User: How can a nanobody grip a site that combines the edge of a beta strand, whose backbone needs hydrogen-bond partners, with helices that mix oily and charged side chains? The target is a bacterial RelE/ParE family toxin from a type II toxin-antitoxin system.

Target: MRYEVVITRSAERELKSLSVAVAQRIGDRLRALANGQHPGQARRLKGSANFRLRVGDYRVIYTVEDQSRRVTILAIGHRRDVYKDR

Starting nanobody: QVQLVESGGGLVQAGGSLRLACIASGRTSSIKSMAWFRQAPGKEREFVAAILYLLGITYYGESVKGRFTISRDNAKNTVYLQMNRLKPEDTAVYFCAADVKRLRFSPNERYYNFWGQGTQVTVSS

Co-folded model of the target and the binder:
Amino acid sequence: MRYEVVITRSAERELKSLSVAVAQRIGDRLRALANGQHPGQARRLKGSANFRLRVGDYRVIYTVEDQSRRVTILAIGHRRDVYKDR
Amino acid sequence: QVQLVESGGGLVQAGGSLRLACIASGRTSSIKSMAWFRQAPGKEREFVAAILYLLGITYYGESVKGRFTISRDNAKNTVYLQMNRLKPEDTAVYFCAADVKRLRFSPNERYYNFWGQGTQVTVSS
Repeated sequence: MRYEVVITRSAERELKSLSVAVAQRIGDRLRALANGQHPGQARRLKGSANFRLRVGDYRVIYTVEDQSRRVTILAIGHRRDVYKDR
Repeated sequence: QVQLVESGGGLVQAGGSLRLACIASGRTSSIKSMAWFRQAPGKEREFVAAILYLLGITYYGESVKGRFTISRDNAKNTVYLQMNRLKPEDTAVYFCAADVKRLRFSPNERYYNFWGQGTQVTVSS
């Protein structure tokens, strides 16, 4: 069964600022989420319904709504910056 | 605002291949993703494949995974659907569609804002 993955406008803007190689690696991990795979490097953030996924020096913050089969990509950025907006 | 034109449909024997093309014109810079859908007579429209423009990432319906490949030529504003190992069940009108609002992976046709008129694919046994 497959998930809908929606990328927020802020996360899309952040993706556009990345190198092609980094954006493609992040995109491959987002496709895995769409296929219903939670990557082994994803971690739920404390005190939050949000998950963090590591891709090199970058982090992807997302939510999962299992009943609606929906993943929302909230933020993408360098690992130091992404934690500020939990 | 965005116009989509499909080509490449036709008659082919089972086991054969076809390549569809979708040429986009108009405000093509607004396109976030392109998808193929198909509709057989008397059936609901079915998601086939999509490609996200920013990421170049592809996404397939289960019935075509492993047999069909979606690809894009940015320079020509064209998206292709390579269809291999065709089956009679693949017989349908194939539609190209564009999402101009959000970057997303979704098989739901409601998210696609612009549609081509379709091209017939017929697979004989």

Advisor: It has to cover nonpolar surface while giving polar groups something in place of the water they lose. Every structure and outcome here is computed, and none of these binders has been made or tested. Numbering runs sequentially along each chain, with no antibody scheme. All substitutions are in the binder, and each variant is compared with the running best, initially the starting nanobody.

User: Judge the variant with L54H, L55F, L103M and F105I: does binding drop?

Advisor: Yes, predicted binding drops. In CDR3, Ile105 keeps the backbone hydrogen bond to target Val5 but loses the phenylalanine's packing against target Val5, Leu30 and Arg31, while Met103 makes the same contacts as leucine. In CDR2, His54 lets go of target Leu15, and Phe55 trades target Ala23 for Lys16. Lost nonpolar contact may be the cost, but no single substitution can be blamed.

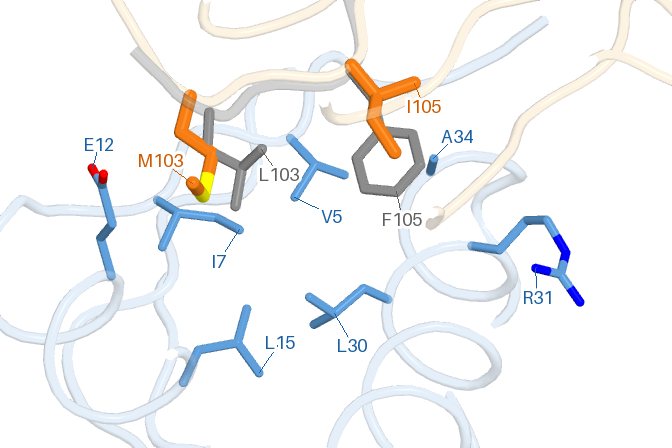
F105I and L103M near target Val5, Ile7 and Leu30, with old side chains gray, new ones orange and target residues blue. Here and below, any dashes link polar atoms that lie close in one sampled model; the text follows the consensus of the predictions, so the two can differ.

User: Determine whether binding rises after Y59H.

Advisor: No, it is predicted to fall. Binder Tyr59 has no stable contact here, whereas histidine touches target Met1 and Ala34 and hydrogen-bonds to target Asn35. These added contacts do not explain the decline.

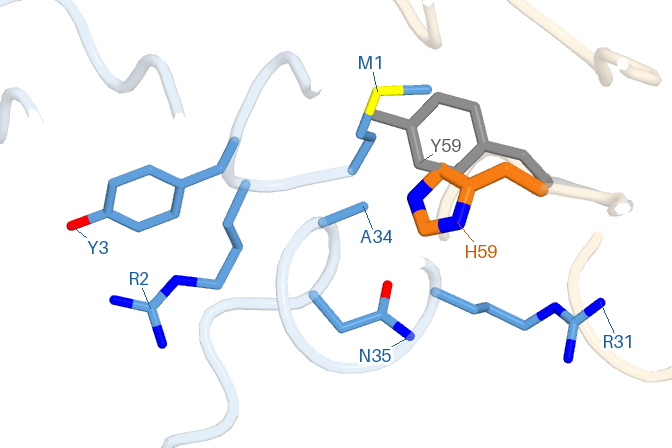
Y59H beside target Met1, Ala34 and Asn35.

User: Is the variant with L55I and T58S likely to gain or lose affinity?

Advisor: It is predicted to gain, and becomes the running best. Binder Ile55 rests against target Leu15 and Ala23, as leucine does. Binder Thr58 only grazes target Arg31, but Ser58 forms a hydrogen bond with it involving the backbone. Either that bond or the different branching of isoleucine could account for the gain.

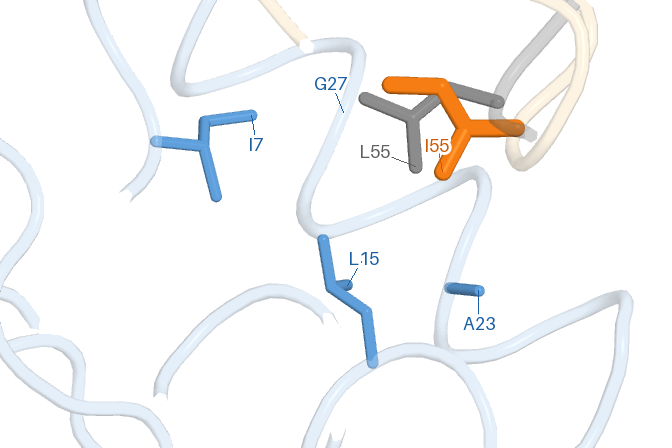
L55I among target Ile7, Leu15, Ala23 and Gly27.

User: True or false: relative to the running best, L54V, Y59S, L103F and F105Y together would favor binding.

Advisor: False; they are predicted to disfavor it strongly. Binder Tyr105 keeps target Met1 and Val5 but loses Leu30, Arg31 and Ala34 on the target's helix. Binder Val54 and Ser59 retain their positions' contacts, and Phe103 adds target Glu12. The tyrosine hydroxyl may suit that largely nonpolar patch poorly, though its effect is not isolated.

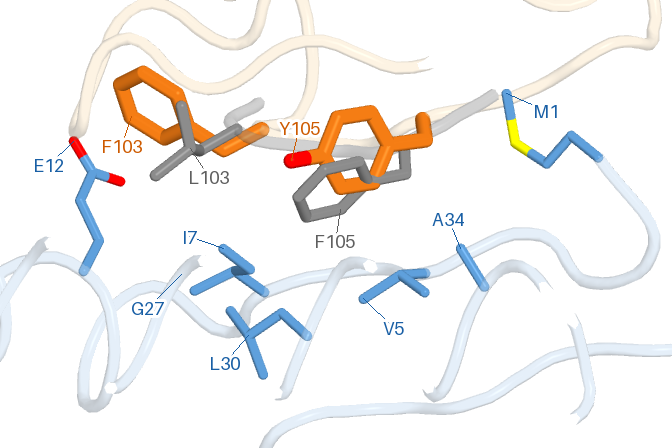
F105Y and L103F with target Val5, Ile7, Glu12 and Leu30.

User: Judge F105I on its own: does binding drop?

Advisor: No, modelled binding climbs, and Ile105 is carried forward. Like the phenylalanine, it touches target Met1, Val5, Leu30, Arg31 and Ala34 and bonds to the backbone of Val5. A compact, branched side chain may fit more comfortably between strand and helix, although the contacts show no obvious gain. Its poor packing in the first variant apparently depends on the surrounding sequence.

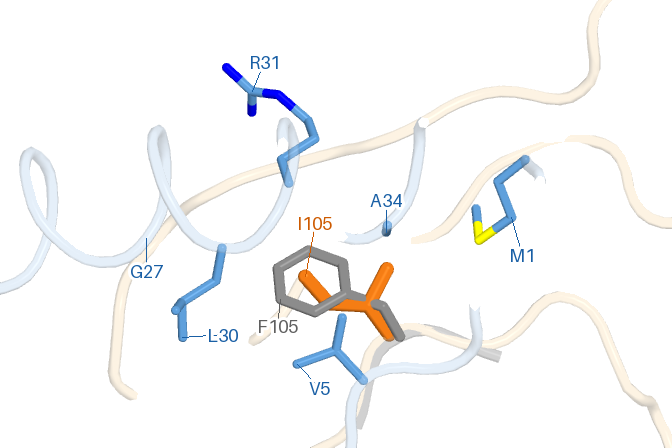
F105I amid target Met1, Val5, Leu30, Arg31 and Ala34.

User: Does binding rise after I57T?

Advisor: No, it stays about flat in the prediction. Binder Ile57 lies against target Gly27, and threonine keeps that contact while also reaching target Arg31. A smaller, more polar residue seems acceptable here, but the running best is unchanged.

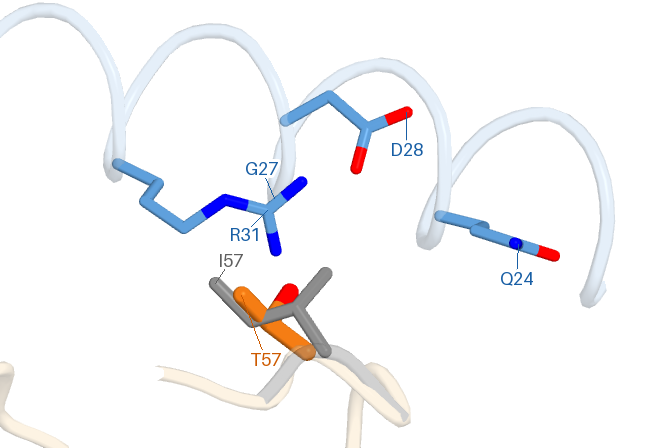
I57T beside target Gly27 and Arg31.

User: Assess L52V, G56N, I57T and P107T together: is affinity likely to be gained or lost?

Advisor: A gain is expected, and all four enter the running best. Binder Gly56 hardly reaches target Gln24, whereas Asn56 lies against it and forms a hydrogen bond, as two amides readily can. Binder Thr57 adds target Arg31, Thr107 keeps proline's contact with target Met1, and position 52 has no lasting contact either way. Since I57T alone is neutral, the new amide is a plausible but unproven source of the gain.

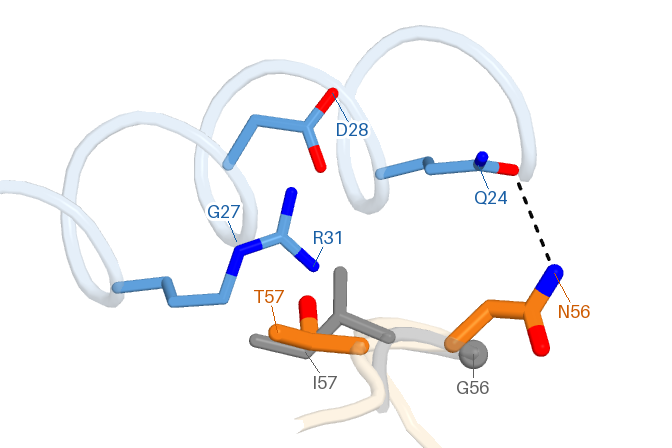
I57T and G56N near target Gln24, Gly27 and Arg31.

User: True or false: I55Q would favor binding.

Advisor: False; predicted binding is far weaker. Binder Ile55 covers target Leu15 and Gly27, and with glutamine the nanobody cannot be placed reliably on the target. Because this is a lone substitution, it suggests that a longer, polar side chain is a poor match for this nonpolar spot.

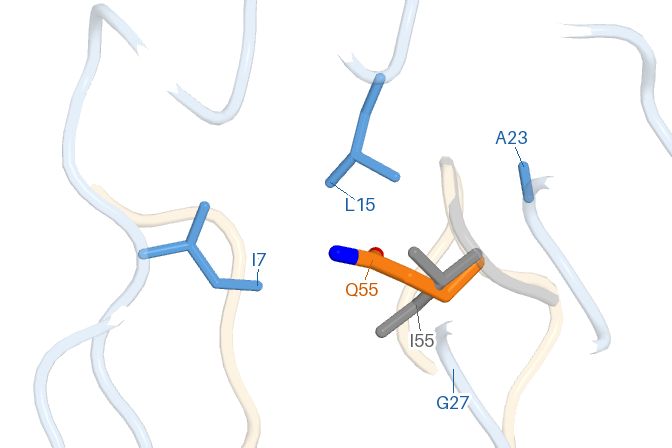
I55Q laid onto the earlier design's pose, near target Leu15, Ala23 and Gly27.

User: Judge the variant with L54F, I55T, N56S and S58L: does binding drop?

Advisor: Yes, it drops in the model. Binder Phe54 loses target Leu15, and the shorter Ser56 gives up the hydrogen bond to target Gln24. Binder Thr55 still meets target Leu15 and Gly27, and Leu58 keeps the bond to target Arg31, which evidently needs no serine hydroxyl. The lost contacts and the added polarity at 55 could each contribute.

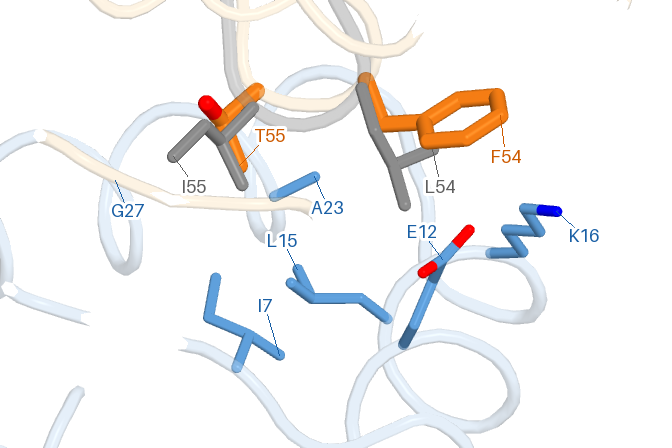
I55T and L54F with target Leu15, Lys16, Ala23 and Gly27.

User: Determine whether binding rises after K32P and L103F.

Advisor: No, computed binding falls steeply. In CDR1, Pro32 removes the lysine's salt bridge to target Glu12. Binder Phe103 reaches further than leucine, to target Leu15 and Leu30, but loses the backbone hydrogen bond to target Ile7. The extra packing seems unable to repay two lost polar links, whose separate costs are unknown.

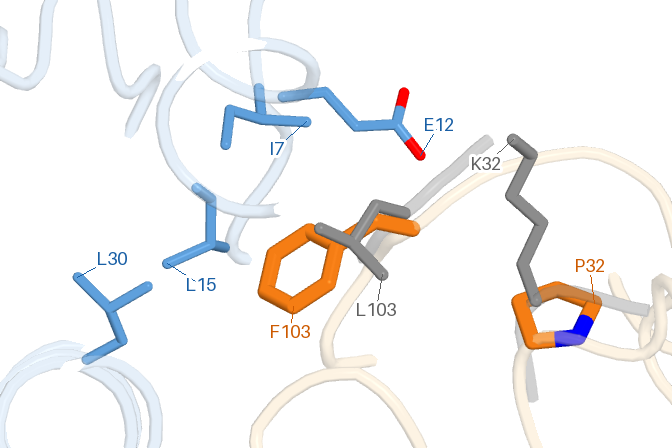
L103F and K32P near target Ile7, Glu12, Leu15 and Leu30.

User: Is Y111R likely to gain or lose affinity?

Advisor: Likely neither; predicted affinity holds, and Tyr111 stays. The tyrosine's hydrogen bond to target Glu4 becomes a salt bridge, but the new arginine also sits near target Arg70. Attraction and repulsion may roughly cancel.

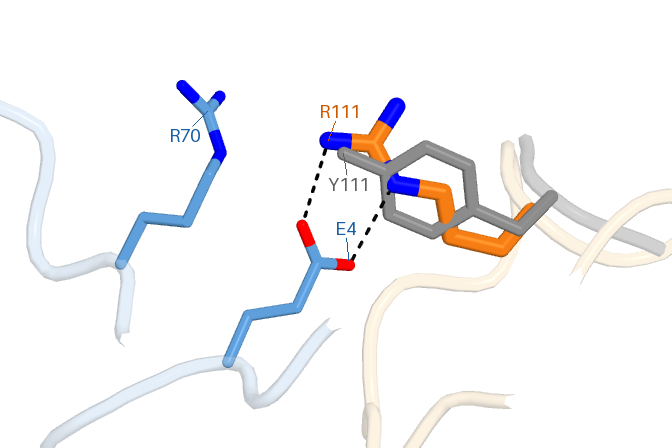
Y111R beside target Glu4 and Arg70.

User: True or false: Y111W would favor binding.

Advisor: False; binding is predicted to be about the same, so the substitution is not kept. Tryptophan, like tyrosine, leans on target Glu4 and hydrogen-bonds to it. Both offer an aromatic ring with a donor, and the larger ring finds no new partner.

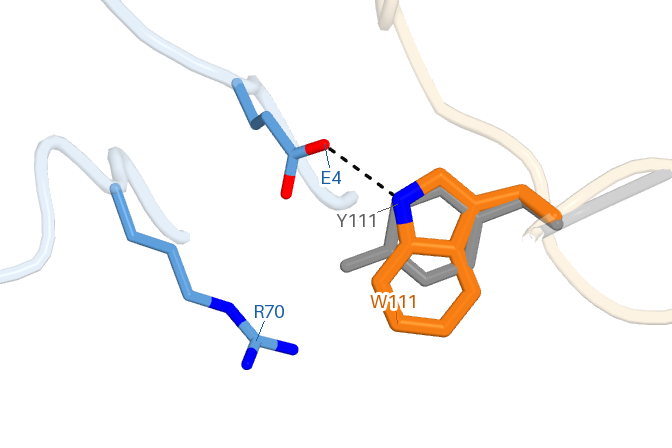
Y111W beside target Glu4 and Arg70.

User: Judge the variant with R104M and I105V: does binding drop?

Advisor: Yes, a large drop is predicted. Binder Met104 keeps arginine's contact with target Val6 and adds others along that strand, including a backbone bond to target Val5. However, the shorter Val105 trades target Leu30 for Ala34, and in CDR2, Asn56 and Thr57 lose target Gln24 and Gly27, respectively. The binder may be shifting toward the strand at the helix's expense, through either substitution or both.

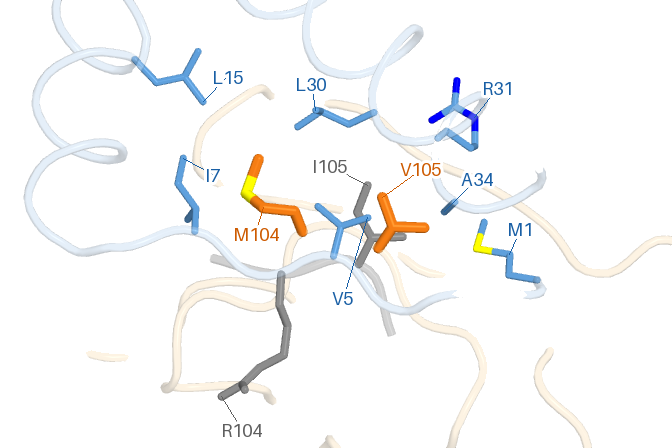
I105V and R104M with target Val5, Ile7, Leu30 and Ala34.

User: Does binding rise after S58G, L103G, R104Y and I105P?

Advisor: No, it is expected to fall sharply, and the modelled complex is too uncertain to read contacts from. In the running best, Leu103 and Ile105 pair their backbones with target Ile7 and Val5. Proline lacks a backbone NH, and glycine adds flexibility while removing a side chain, so disrupted strand pairing is a reasonable guess.

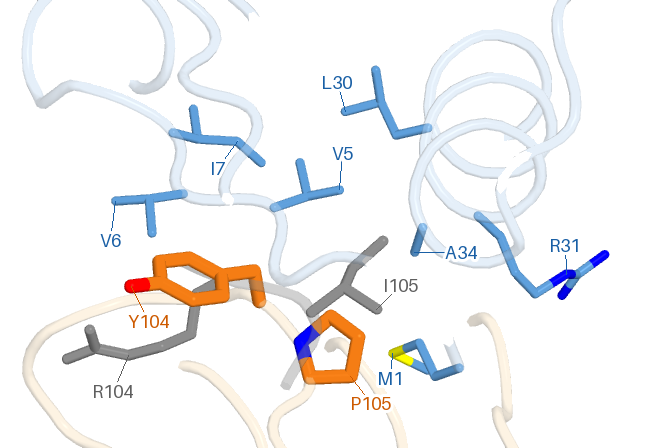
I105P and R104Y laid onto the earlier design's pose, near target Val5, Val6 and Ile7.

User: Assess whether I105F with S106T is likely to gain or lose affinity.

Advisor: Likely neither; computed affinity holds, and the running best stands. Binder Phe105 keeps the backbone bond and packing at target Val5, along with target Leu30 and Arg31. Binder Thr106 gains a hydrogen bond to target Glu4, while Tyr111 loses its own and Asn56 leaves target Gln24. Isoleucine's earlier advantage may be offset by the threonine or depend on context.

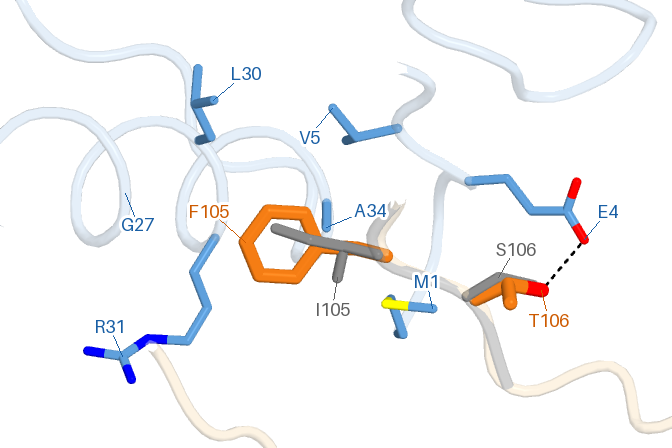
I105F and S106T with target Glu4, Val5, Leu30 and Arg31.

User: True or false: L103D with S106Y would favor binding.

Advisor: False; the prediction is much worse, with no trustworthy binding geometry. Binder Leu103 lies against target Ile7 and Glu12, so aspartate would put a negative charge beside both a hydrocarbon and another acid. Tyrosine might also crowd the place where binder Ser106 meets target Glu4. Both explanations are inferences from the old contacts.

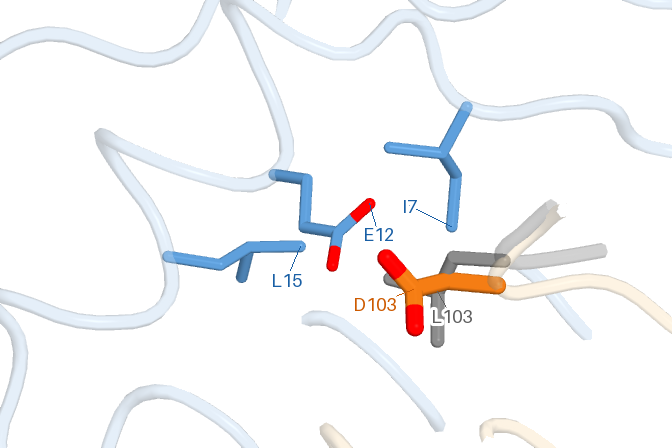
L103D laid onto the earlier design's pose, near target Ile7, Glu12 and Leu15.

User: Judge the variant with L54Y and Y59G: does binding drop?

Advisor: Yes, predicted binding drops a long way. Binder Tyr54 keeps target Lys16 but loses Leu15, as histidine and phenylalanine do at this position. Binder Gly59 retains little of the tyrosine's contact with target Met1, and Asn56 parts from target Gln24. Rings at 54 seem to fit less well than leucine, though none is tried alone.

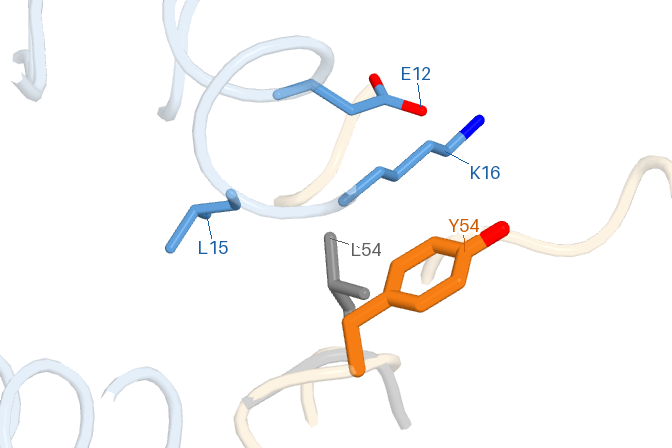
L54Y beside target Glu12, Leu15 and Lys16.

User: Determine whether binding rises after I55S, L103N, S106H and Y111K.

Advisor: No, it falls heavily in the prediction, and no dependable arrangement of the complex emerges. Binder Ile55 and Leu103 normally cover target Leu15 and Ile7, respectively, and polar replacements probably do that poorly. The substitutions at 106 and 111 also alter both partners of target Glu4, so the cause remains open.

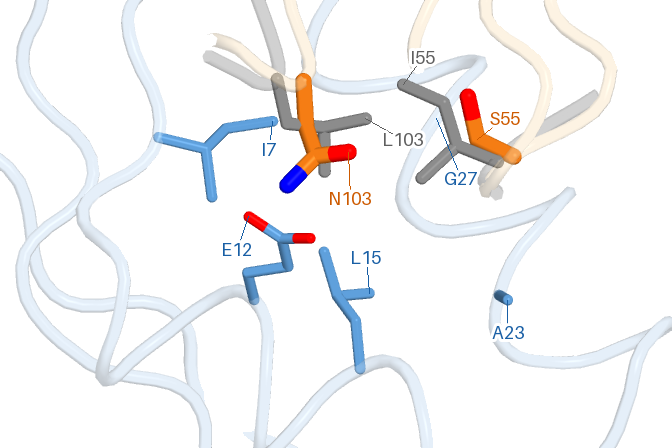
L103N and I55S laid onto the earlier design's pose, near target Ile7, Leu15 and Gly27.

User: Is the variant with L103V and Y111R likely to gain or lose affinity?

Advisor: Likely neither; modelled affinity is about level, and neither substitution is kept. Binder Val103 preserves leucine's backbone bond to target Ile7 and its contacts with target Ile7 and Glu12. Binder Arg111 again pairs with target Glu4 close to target Arg70. Since Y111R alone is neutral, valine, which is nonpolar and well suited to strands, appears an adequate replacement.

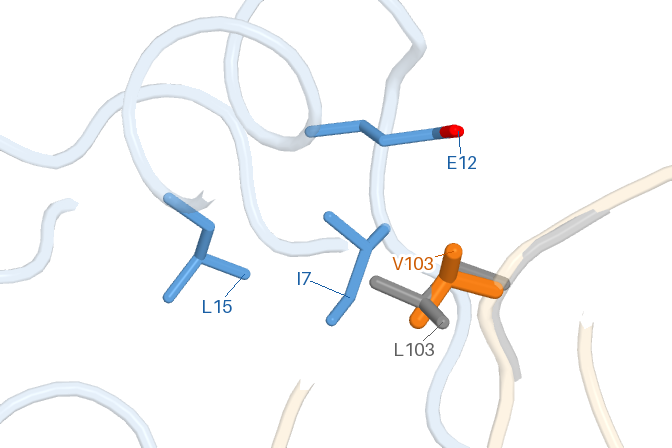
L103V beside target Ile7, Glu12 and Leu15.

User: Which design comes out best overall?

Advisor: The one carrying L52V, L55I, G56N, I57T, T58S, F105I and P107T. It is predicted to bind far better than the starting nanobody, and its interface is modelled with confidence.

Final nanobody: QVQLVESGGGLVQAGGSLRLACIASGRTSSIKSMAWFRQAPGKEREFVAAIVYLINTSYYGESVKGRFTISRDNAKNTVYLQMNRLKPEDTAVYFCAADVKRLRISTNERYYNFWGQGTQVTVSS

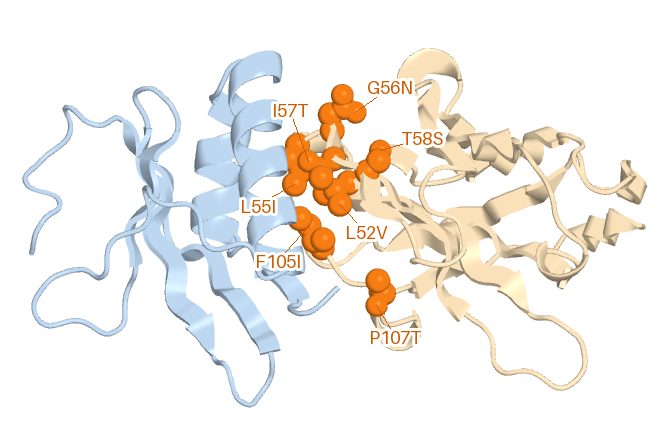
The whole final complex, with the target pale blue, the binder pale orange and side chains that differ from the start as orange spheres.

User: What does this target want from a binder?

Advisor: The predictions favor a CDR3 that pairs with the target's strand, with binder positions 103 and 105 bonding to the backbones of target Ile7 and Val5. Both suit nonpolar side chains: leucine or valine at 103, and at 105 one that reaches target Leu30. Isoleucine beats phenylalanine there in the only direct comparison.

On the helices, they favor aliphatic Leu54 and Ile55 in the binder over target Leu15. Around this core, the best design has polar links from binder Lys32 to target Glu12, binder Asn56 to target Gln24, and binder Ser58 to target Arg31, plus binder Tyr59 against target Met1. There is more freedom at 57, which accepts isoleucine or threonine, and at 111, where tyrosine, tryptophan or arginine can engage target Glu4.

The predictions argue most directly against glutamine at 55 and histidine at 59. Less certainly, because the substitutions come in groups, they disfavor rings at 54, glycine or polar residues at 103, proline, tyrosine or valine at 105, and proline in place of Lys32. Added contacts alone do not assure better predicted binding, and the favored designs keep strand pairing and helix packing together.